# Tuning a minibinder against a DUF4312 family protein

The binder covered a surface where a helix lies alongside several strands in the target, a DUF4312 family protein from Paenibacillus larvae. Aromatic and aliphatic side chains made up much of this surface, with charged groups scattered among them. All effects on binding described here, like the structures behind them, were predicted by a model and not measured in a laboratory.

Target sequence: MLREETLTLELHGKGNTKEQAFRQIFQQIQPAIKKQISEPPIWIEPLDMQVISAKESSCTERFMGFLFPRKKYTYEVQAKVTVRLCCIEMSKIVFDKEHEVLTPAQRVMKLR

Starting binder, 80 residues: SLPEMYLKKAREVLGRARELLKIEGLSNNDEGFLMLIDYQLTKMINSLDKDEDKEVRKLRKVVRKIDKKVQKKAKKLLNQ

At the start, the binder's second helix laid Met35, Leu36 and Tyr39 against target Phe26, and Phe33 along the strand from target Pro46 to Met49. Its third helix covered target Trp43 and presented lysines to target Glu4 and Glu45. Each trial below was built on the working design, the best variant up to that point, and compared with it.

## 1. E31L and Q40D

The substitutions E31L and Q40D ranked far worse than the start. Binder Glu31 had formed a salt bridge with target Lys18, which leucine cannot make. Binder Gln40 had hydrogen-bonded to the backbone of target Ile44, a role the shorter aspartate may not fill. The variant could not be placed reliably, so its contacts were unknown.

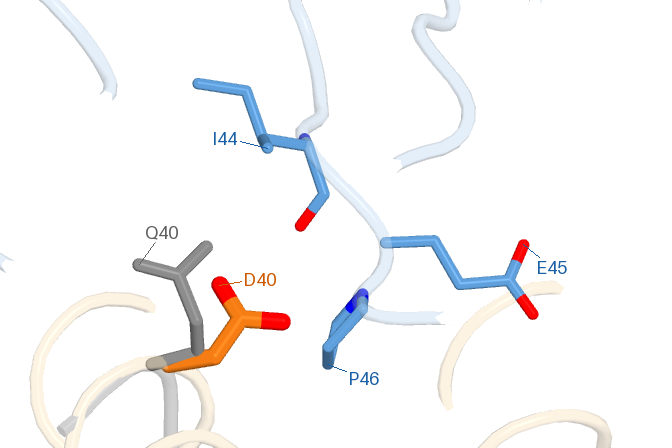
Q40D near target Ile44, Glu45 and Pro46, with the old side chain gray, the new one orange and target residues blue. These views use one predicted model apiece and draw its polar contacts as dashes; only those that persist from model to model count as bonds in the text.

## 2. Y39V and K69Y

Pairing Y39V with K69Y was predicted to be strongly deleterious. Binder Tyr39 had rested on target Arg23, Phe26 and Gln27, while binder Lys69 had paired with target Glu45. Giving up a broad ring and a complementary charge may have been costly, though no dependable structure emerged to show it.

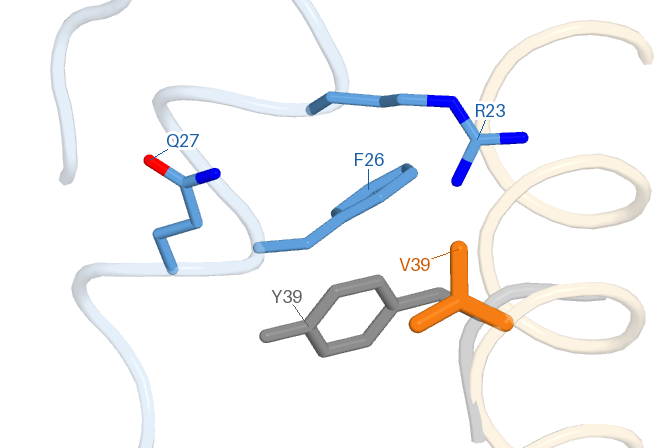
Y39V beside target Arg23, Phe26 and Gln27.

## 3. K58A, L59R and K65R

With K58A, L59R and K65R in its third helix, the binder ranked better and became the working design. Arg65 kept the salt bridges to target Glu4 and Glu45 and also lay against target Arg84, despite their like charges. Its flat guanidinium group may suit this charged cluster. Ala58 gave up packing on target Ile42 and Trp43, and Arg59 only grazed Ile42. No single substitution could be credited.

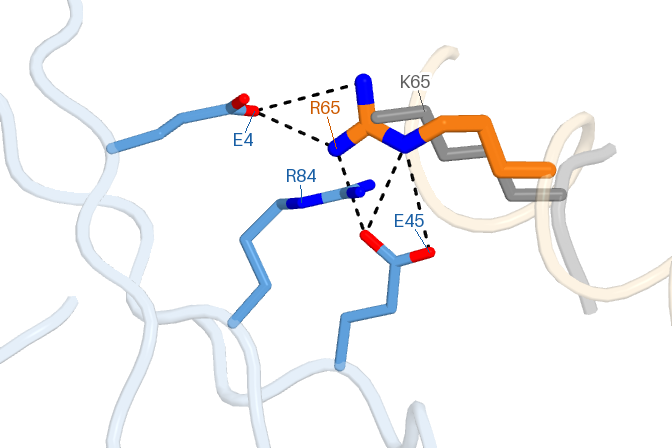
K65R among target Glu4, Glu45 and Arg84.

## 4. L36A, Q40R and R65Y

By the model, L36A, Q40R and R65Y made binding far less likely. Binder Ala36 still met target Phe26 and Pro46, but with less hydrophobic surface to offer, and Tyr65 traded both salt bridges for packing. These losses probably outweighed a hydrogen bond from Arg40 to the backbone of target Ile44.

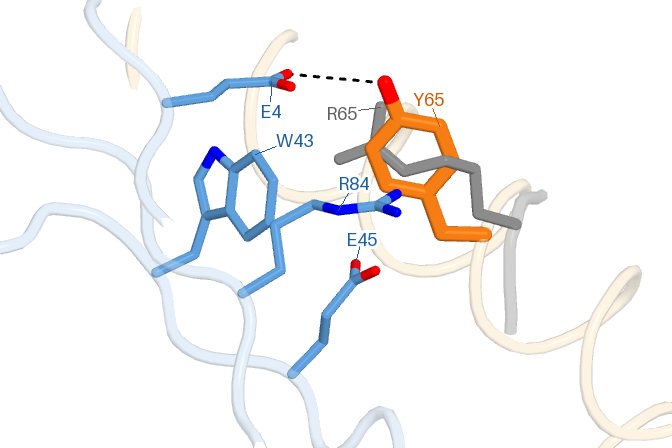
R65Y with target Glu4, Trp43, Glu45 and Arg84.

## 5. Q40D, K54L and R65Y

The combination of Q40D, K54L and R65Y was inferior by the score. In the binder's loop, Leu54 found hydrophobic partners in target Leu2 and Ile88. That apparently did not compensate for Asp40 only brushing target Ile44 and Pro46, and for Tyr65 again forfeiting the salt bridges.

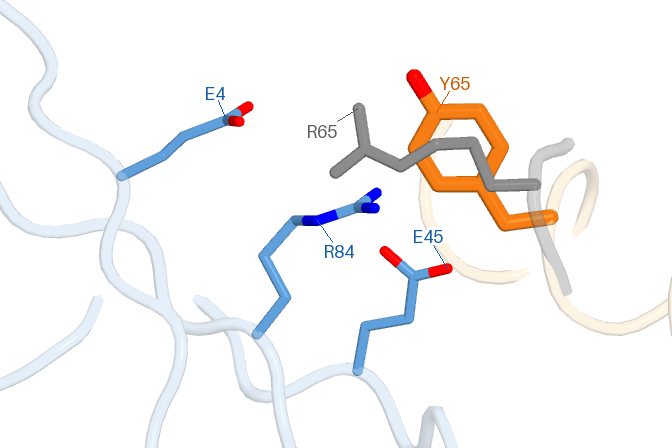
R65Y near target Glu4, Glu45 and Arg84.

## 6. G32Y and R65W

Together, G32Y and R65W ranked far worse, and the model found no trustworthy arrangement for the complex. Binder Gly32 had sat close to target Phe22, Phe26 and Met49, where a tyrosine ring may not fit. Tryptophan, meanwhile, could not supply the charge of binder Arg65.

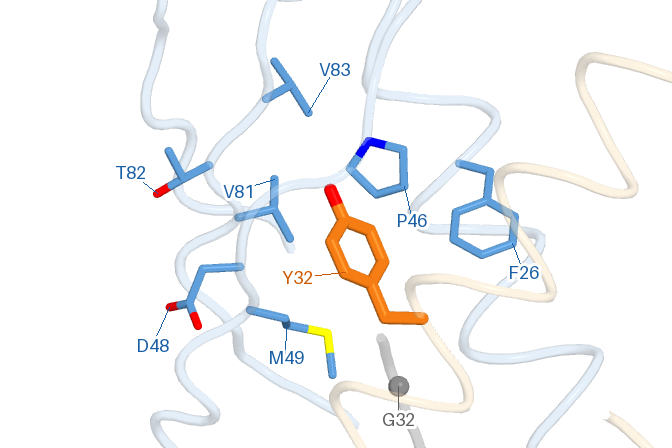
G32Y with target Phe26, Pro46, Met49 and Val81.

## 7. L48F and E55W

The loop substitutions L48F and E55W were predicted to be highly beneficial, and both were carried forward. Binder Glu55 had touched target Ile88, whereas Trp55 spread over target Met1, Leu2 and Trp43, a nonpolar patch suited to a large indole ring. Binder Ala58 and Arg59 also settled against Trp43. Phe48 made no lasting target contact, so Trp55 was the likelier contributor, although the two were not tested separately.

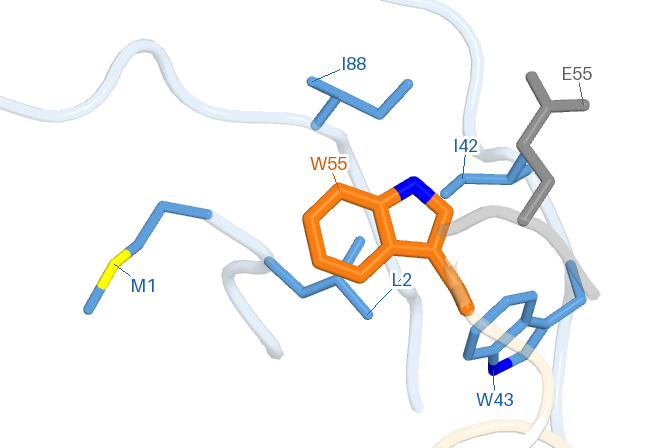
E55W beside target Met1, Leu2, Trp43 and Ile88.

## 8. N29I and G32L

Against the new working design, N29I with G32L was far inferior by the score. Binder Leu32 pressed on target Phe22, Phe26, Ile29 and Pro46, but the whole binder shifted. The hydrogen bond from its Asn29 to the backbone of target Val51 disappeared, as did the salt bridge to target Lys18. The added packing seemingly came at the expense of the overall fit.

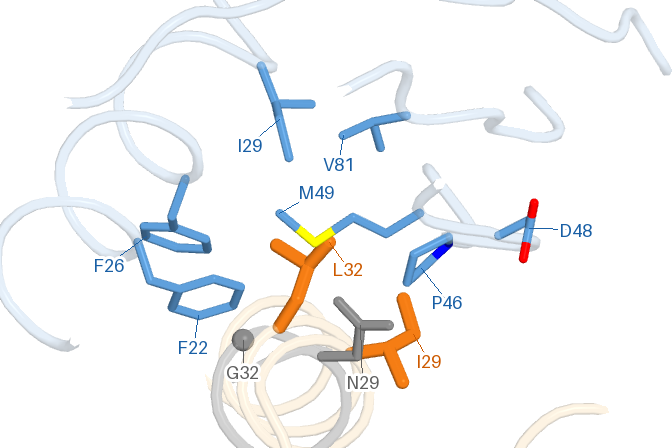
G32L and N29I near target Phe22, Phe26, Asp48 and Met49, with the old binder overlaid on the new pose.

## 9. F33Y, Q40E and R59L

A variant carrying F33Y, Q40E and R59L ranked worse. All three positions kept their target partners, including the stretch from Pro46 to Met49 under binder Tyr33. Elsewhere, gains and losses were mixed, so the contacts did not explain the result.

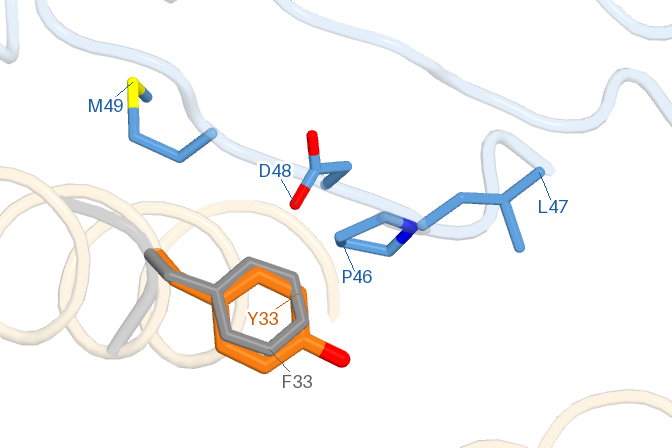
F33Y along target Pro46, Leu47, Asp48 and Met49.

## 10. M35Y, Y39G and R65W

Introducing M35Y, Y39G and R65W was predicted to be harmful. Target Phe26 lost cover from two directions: binder Tyr35 missed it, unlike methionine, and Gly39 scarcely reached it. Trp65 also dropped the salt bridges to target Glu4 and Glu45. Glycine's tendency to destabilize helices may have added to the cost.

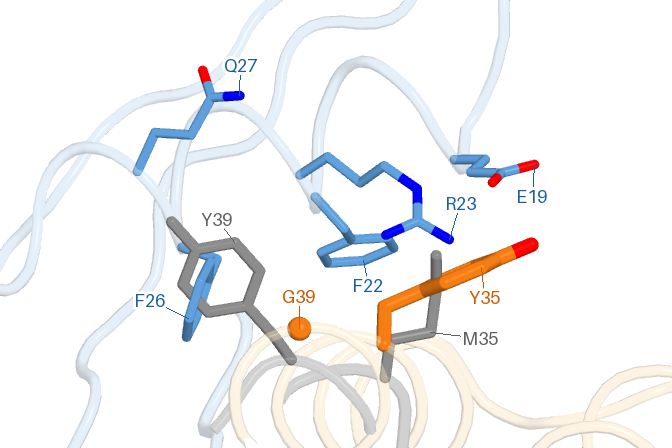
M35Y and Y39G beside target Glu19, Phe22, Arg23 and Phe26.

## 11. N28E, L36F and Q40E

As a group, N28E, L36F and Q40E were predicted to be neutral and were not kept. Binder Phe36 retained leucine's contacts with target Phe26, Pro46 and Val81 and extended to Ile29 and Val83, suggesting room for a ring in this hydrophobic site. Both glutamates packed against the same residues as their predecessors.

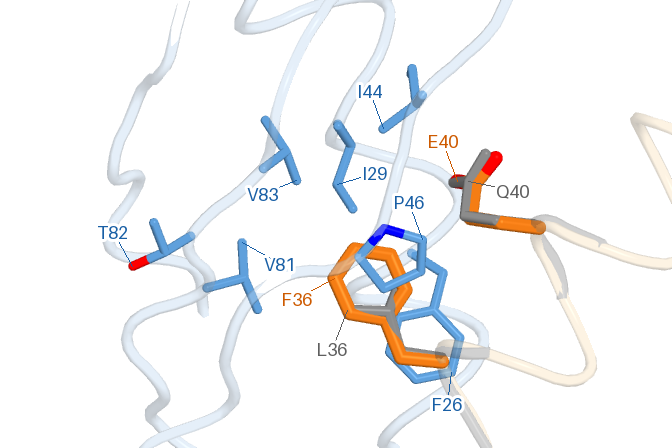
L36F and Q40E with target Phe26, Ile29, Ile44, Pro46 and Val83.

## 12. M35Y, L36I and M44L

With M35Y, L36I and M44L, the design was much less likely to bind, by the model. Binder Tyr35 exchanged target Phe26 for Lys18, Ile36 exchanged target Val81 for Phe22 and Met49, and Leu44 lost methionine's contact with target Trp43. The new side chains were still largely nonpolar, which suggested that shape mattered too.

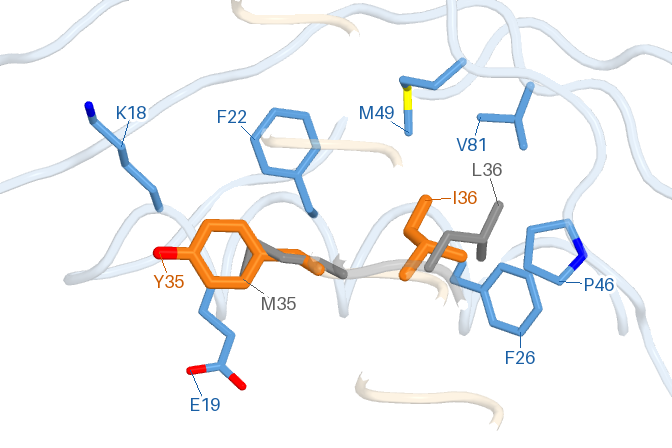
L36I and M35Y among target Lys18, Phe22, Phe26, Met49 and Val81.

## 13. M35Q and I66F

The pair M35Q and I66F ranked about level with the working design, which stayed in place. Binder Gln35 let go of target Phe22 but held Glu19 and Phe26, perhaps because it is slender and flexible like methionine. Phe66 covered target Glu45 and Pro46, as isoleucine had.

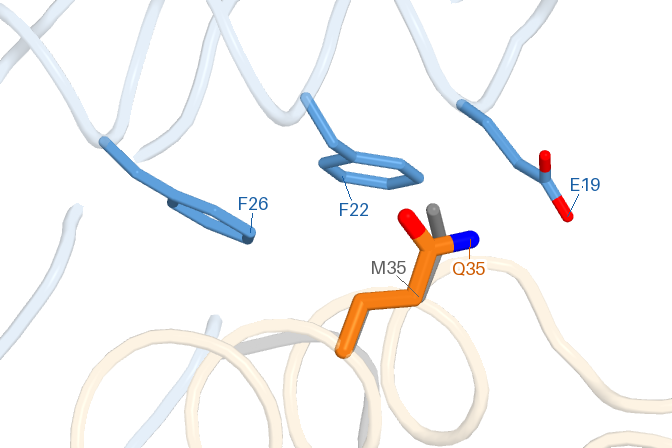
M35Q against target Glu19, Phe22 and Phe26.

## 14. E24K, I37V and R59F

By the score, E24K, I37V and R59F made little difference, and they were set aside. Binder position 24 remained without a stable target partner, Val37 still reached target Pro46, and Phe59 replaced arginine against target Trp43. A positive charge at position 59 therefore seemed dispensable in this combination.

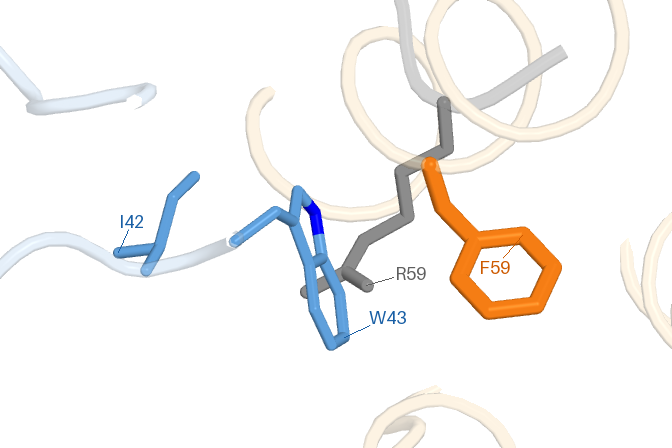
R59F next to target Ile42 and Trp43.

## 15. E31Q and W55M

Combining E31Q with W55M was predicted to be deleterious. The uncharged Gln31 could not keep the salt bridge to target Lys18. Met55 touched target Ile42 in place of the patch that tryptophan had covered, and binder Ala58 and Arg59 came away from target Trp43. Either end of the interface could have accounted for the decline.

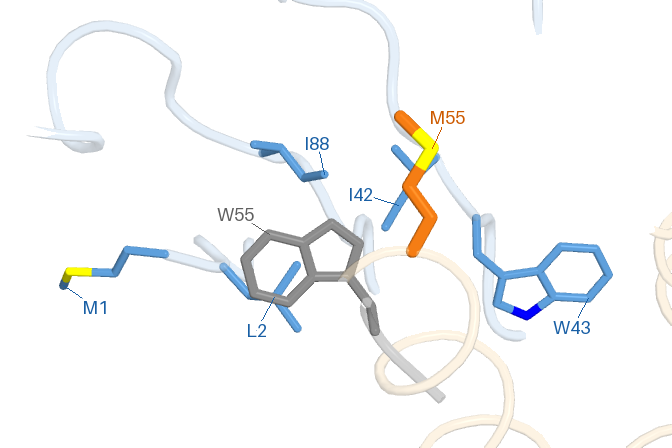
W55M near target Met1, Leu2, Ile42 and Trp43.

## 16. R59I and I66V

The variant with R59I and I66V ranked worse. Binder Ile59 no longer held target Trp43, while Val66 lost target Pro46 and only skimmed Glu45. Both side chains were shorter than those they replaced and may have lacked the reach to pack.

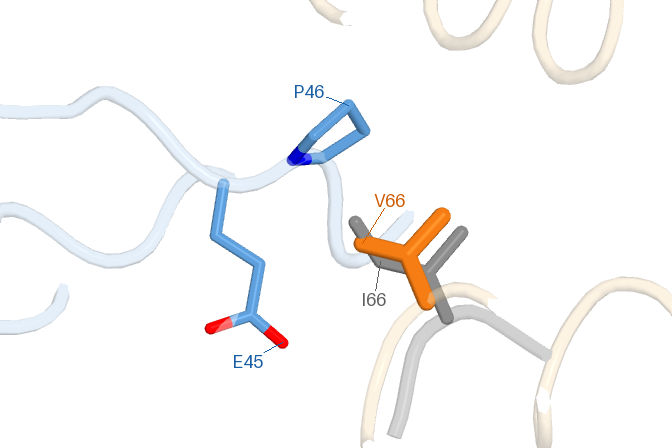
I66V beside target Glu45 and Pro46.

## 17. E31S, K54E and K69R

Binding was less likely, by the model, after E31S, K54E and K69R. Binder Arg69 gained a salt bridge to target Glu45, but left Leu47 and approached the like-charged Arg84. Ser31 lost the pairing with target Lys18, which may have contributed. Glu54 made no consistent contact, though its neighbor Trp55 slipped off target Trp43.

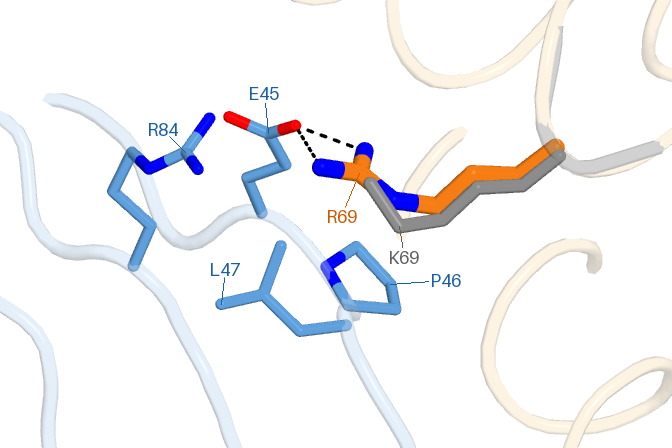
K69R with target Glu45, Leu47 and Arg84.

## 18. N29M, G32N and F33Y

The set N29M, G32N and F33Y was inferior by the score. Binder Asn32 leaned on target Phe22 and Met49, but Met29 lost the backbone hydrogen bond to target Val51, and Tyr33 kept only faint contact with the strand. The salt bridge to target Lys18 also vanished. As in trial 8, a side chain at position 32 may have crowded this end of the helix.

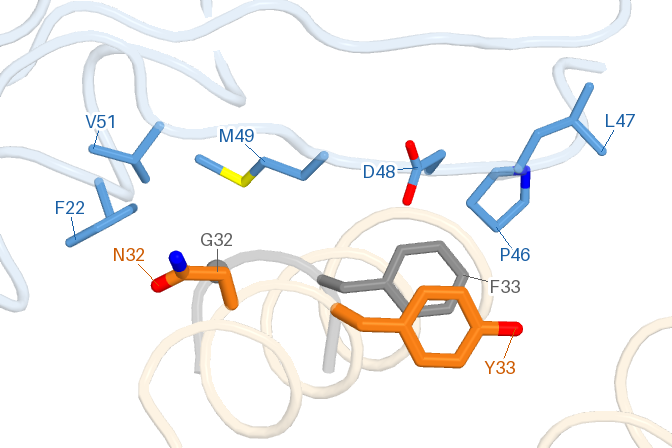
F33Y and G32N near target Phe22, Leu47, Asp48 and Met49.

## 19. M35F, L36I and R59I

Taken together, M35F, L36I and R59I were predicted to be very harmful. Echoing trial 12, binder Phe35 missed target Phe26 and Ile36 missed target Val81. Ile59 hardly touched target Trp43, and binder Lys43 lost its hydrogen bond to target Gln30. A new hydrogen bond from Tyr39 to target Gln27 apparently could not offset these losses.

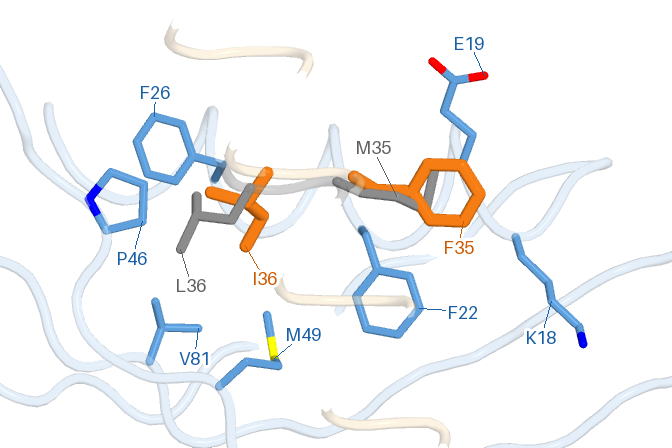
L36I and M35F among target Lys18, Phe22, Phe26, Pro46 and Val81.

## The best design

The variant from trial 7 stood as the best of the series. It carried L48F, E55W, K58A, L59R and K65R, ranked far better than the start, and had a confidently predicted interface.

Final sequence: SLPEMYLKKAREVLGRARELLKIEGLSNNDEGFLMLIDYQLTKMINSFDKDEDKWVRARRKVVRRIDKKVQKKAKKLLNQ

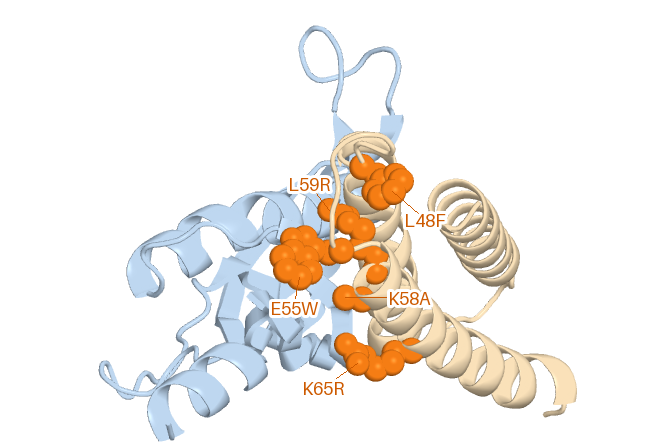
The whole final complex, with the target pale blue, the binder pale orange and side chains that differ from the start as orange spheres.

## What this target wants from a binder

Because substitutions always came in groups, preferences at single positions remained inferences. At the center, the predictions favored hydrophobic cover of target Phe26 and Pro46: leucine or phenylalanine at binder position 36, flanked by Phe33, Tyr39 and a flexible methionine or glutamine at 35. Position 32 fared best as glycine. Around target Met1, Leu2 and Trp43, they favored a large aromatic at binder position 55, with Met44, Ala58, Arg59 and Val62 also surrounding Trp43. At position 66, isoleucine or phenylalanine had enough bulk to cover target Glu45 and Pro46.

Among polar contacts, the predictions favored binder Glu31 opposite target Lys18, Asn29 bonded to the backbone of target Val51, and Arg65 bridging target Glu4 and Glu45. Glutamine suited position 40, where glutamate was tolerated in one combination.

The changes to avoid, judging by the lower-ranked variants, were side chains at binder position 32, aromatic rings at 35 or 65, loss of the charge at 31, tyrosine at 33, alanine or isoleucine at 36, small residues at 39, aspartate at 40 and isoleucine at 59.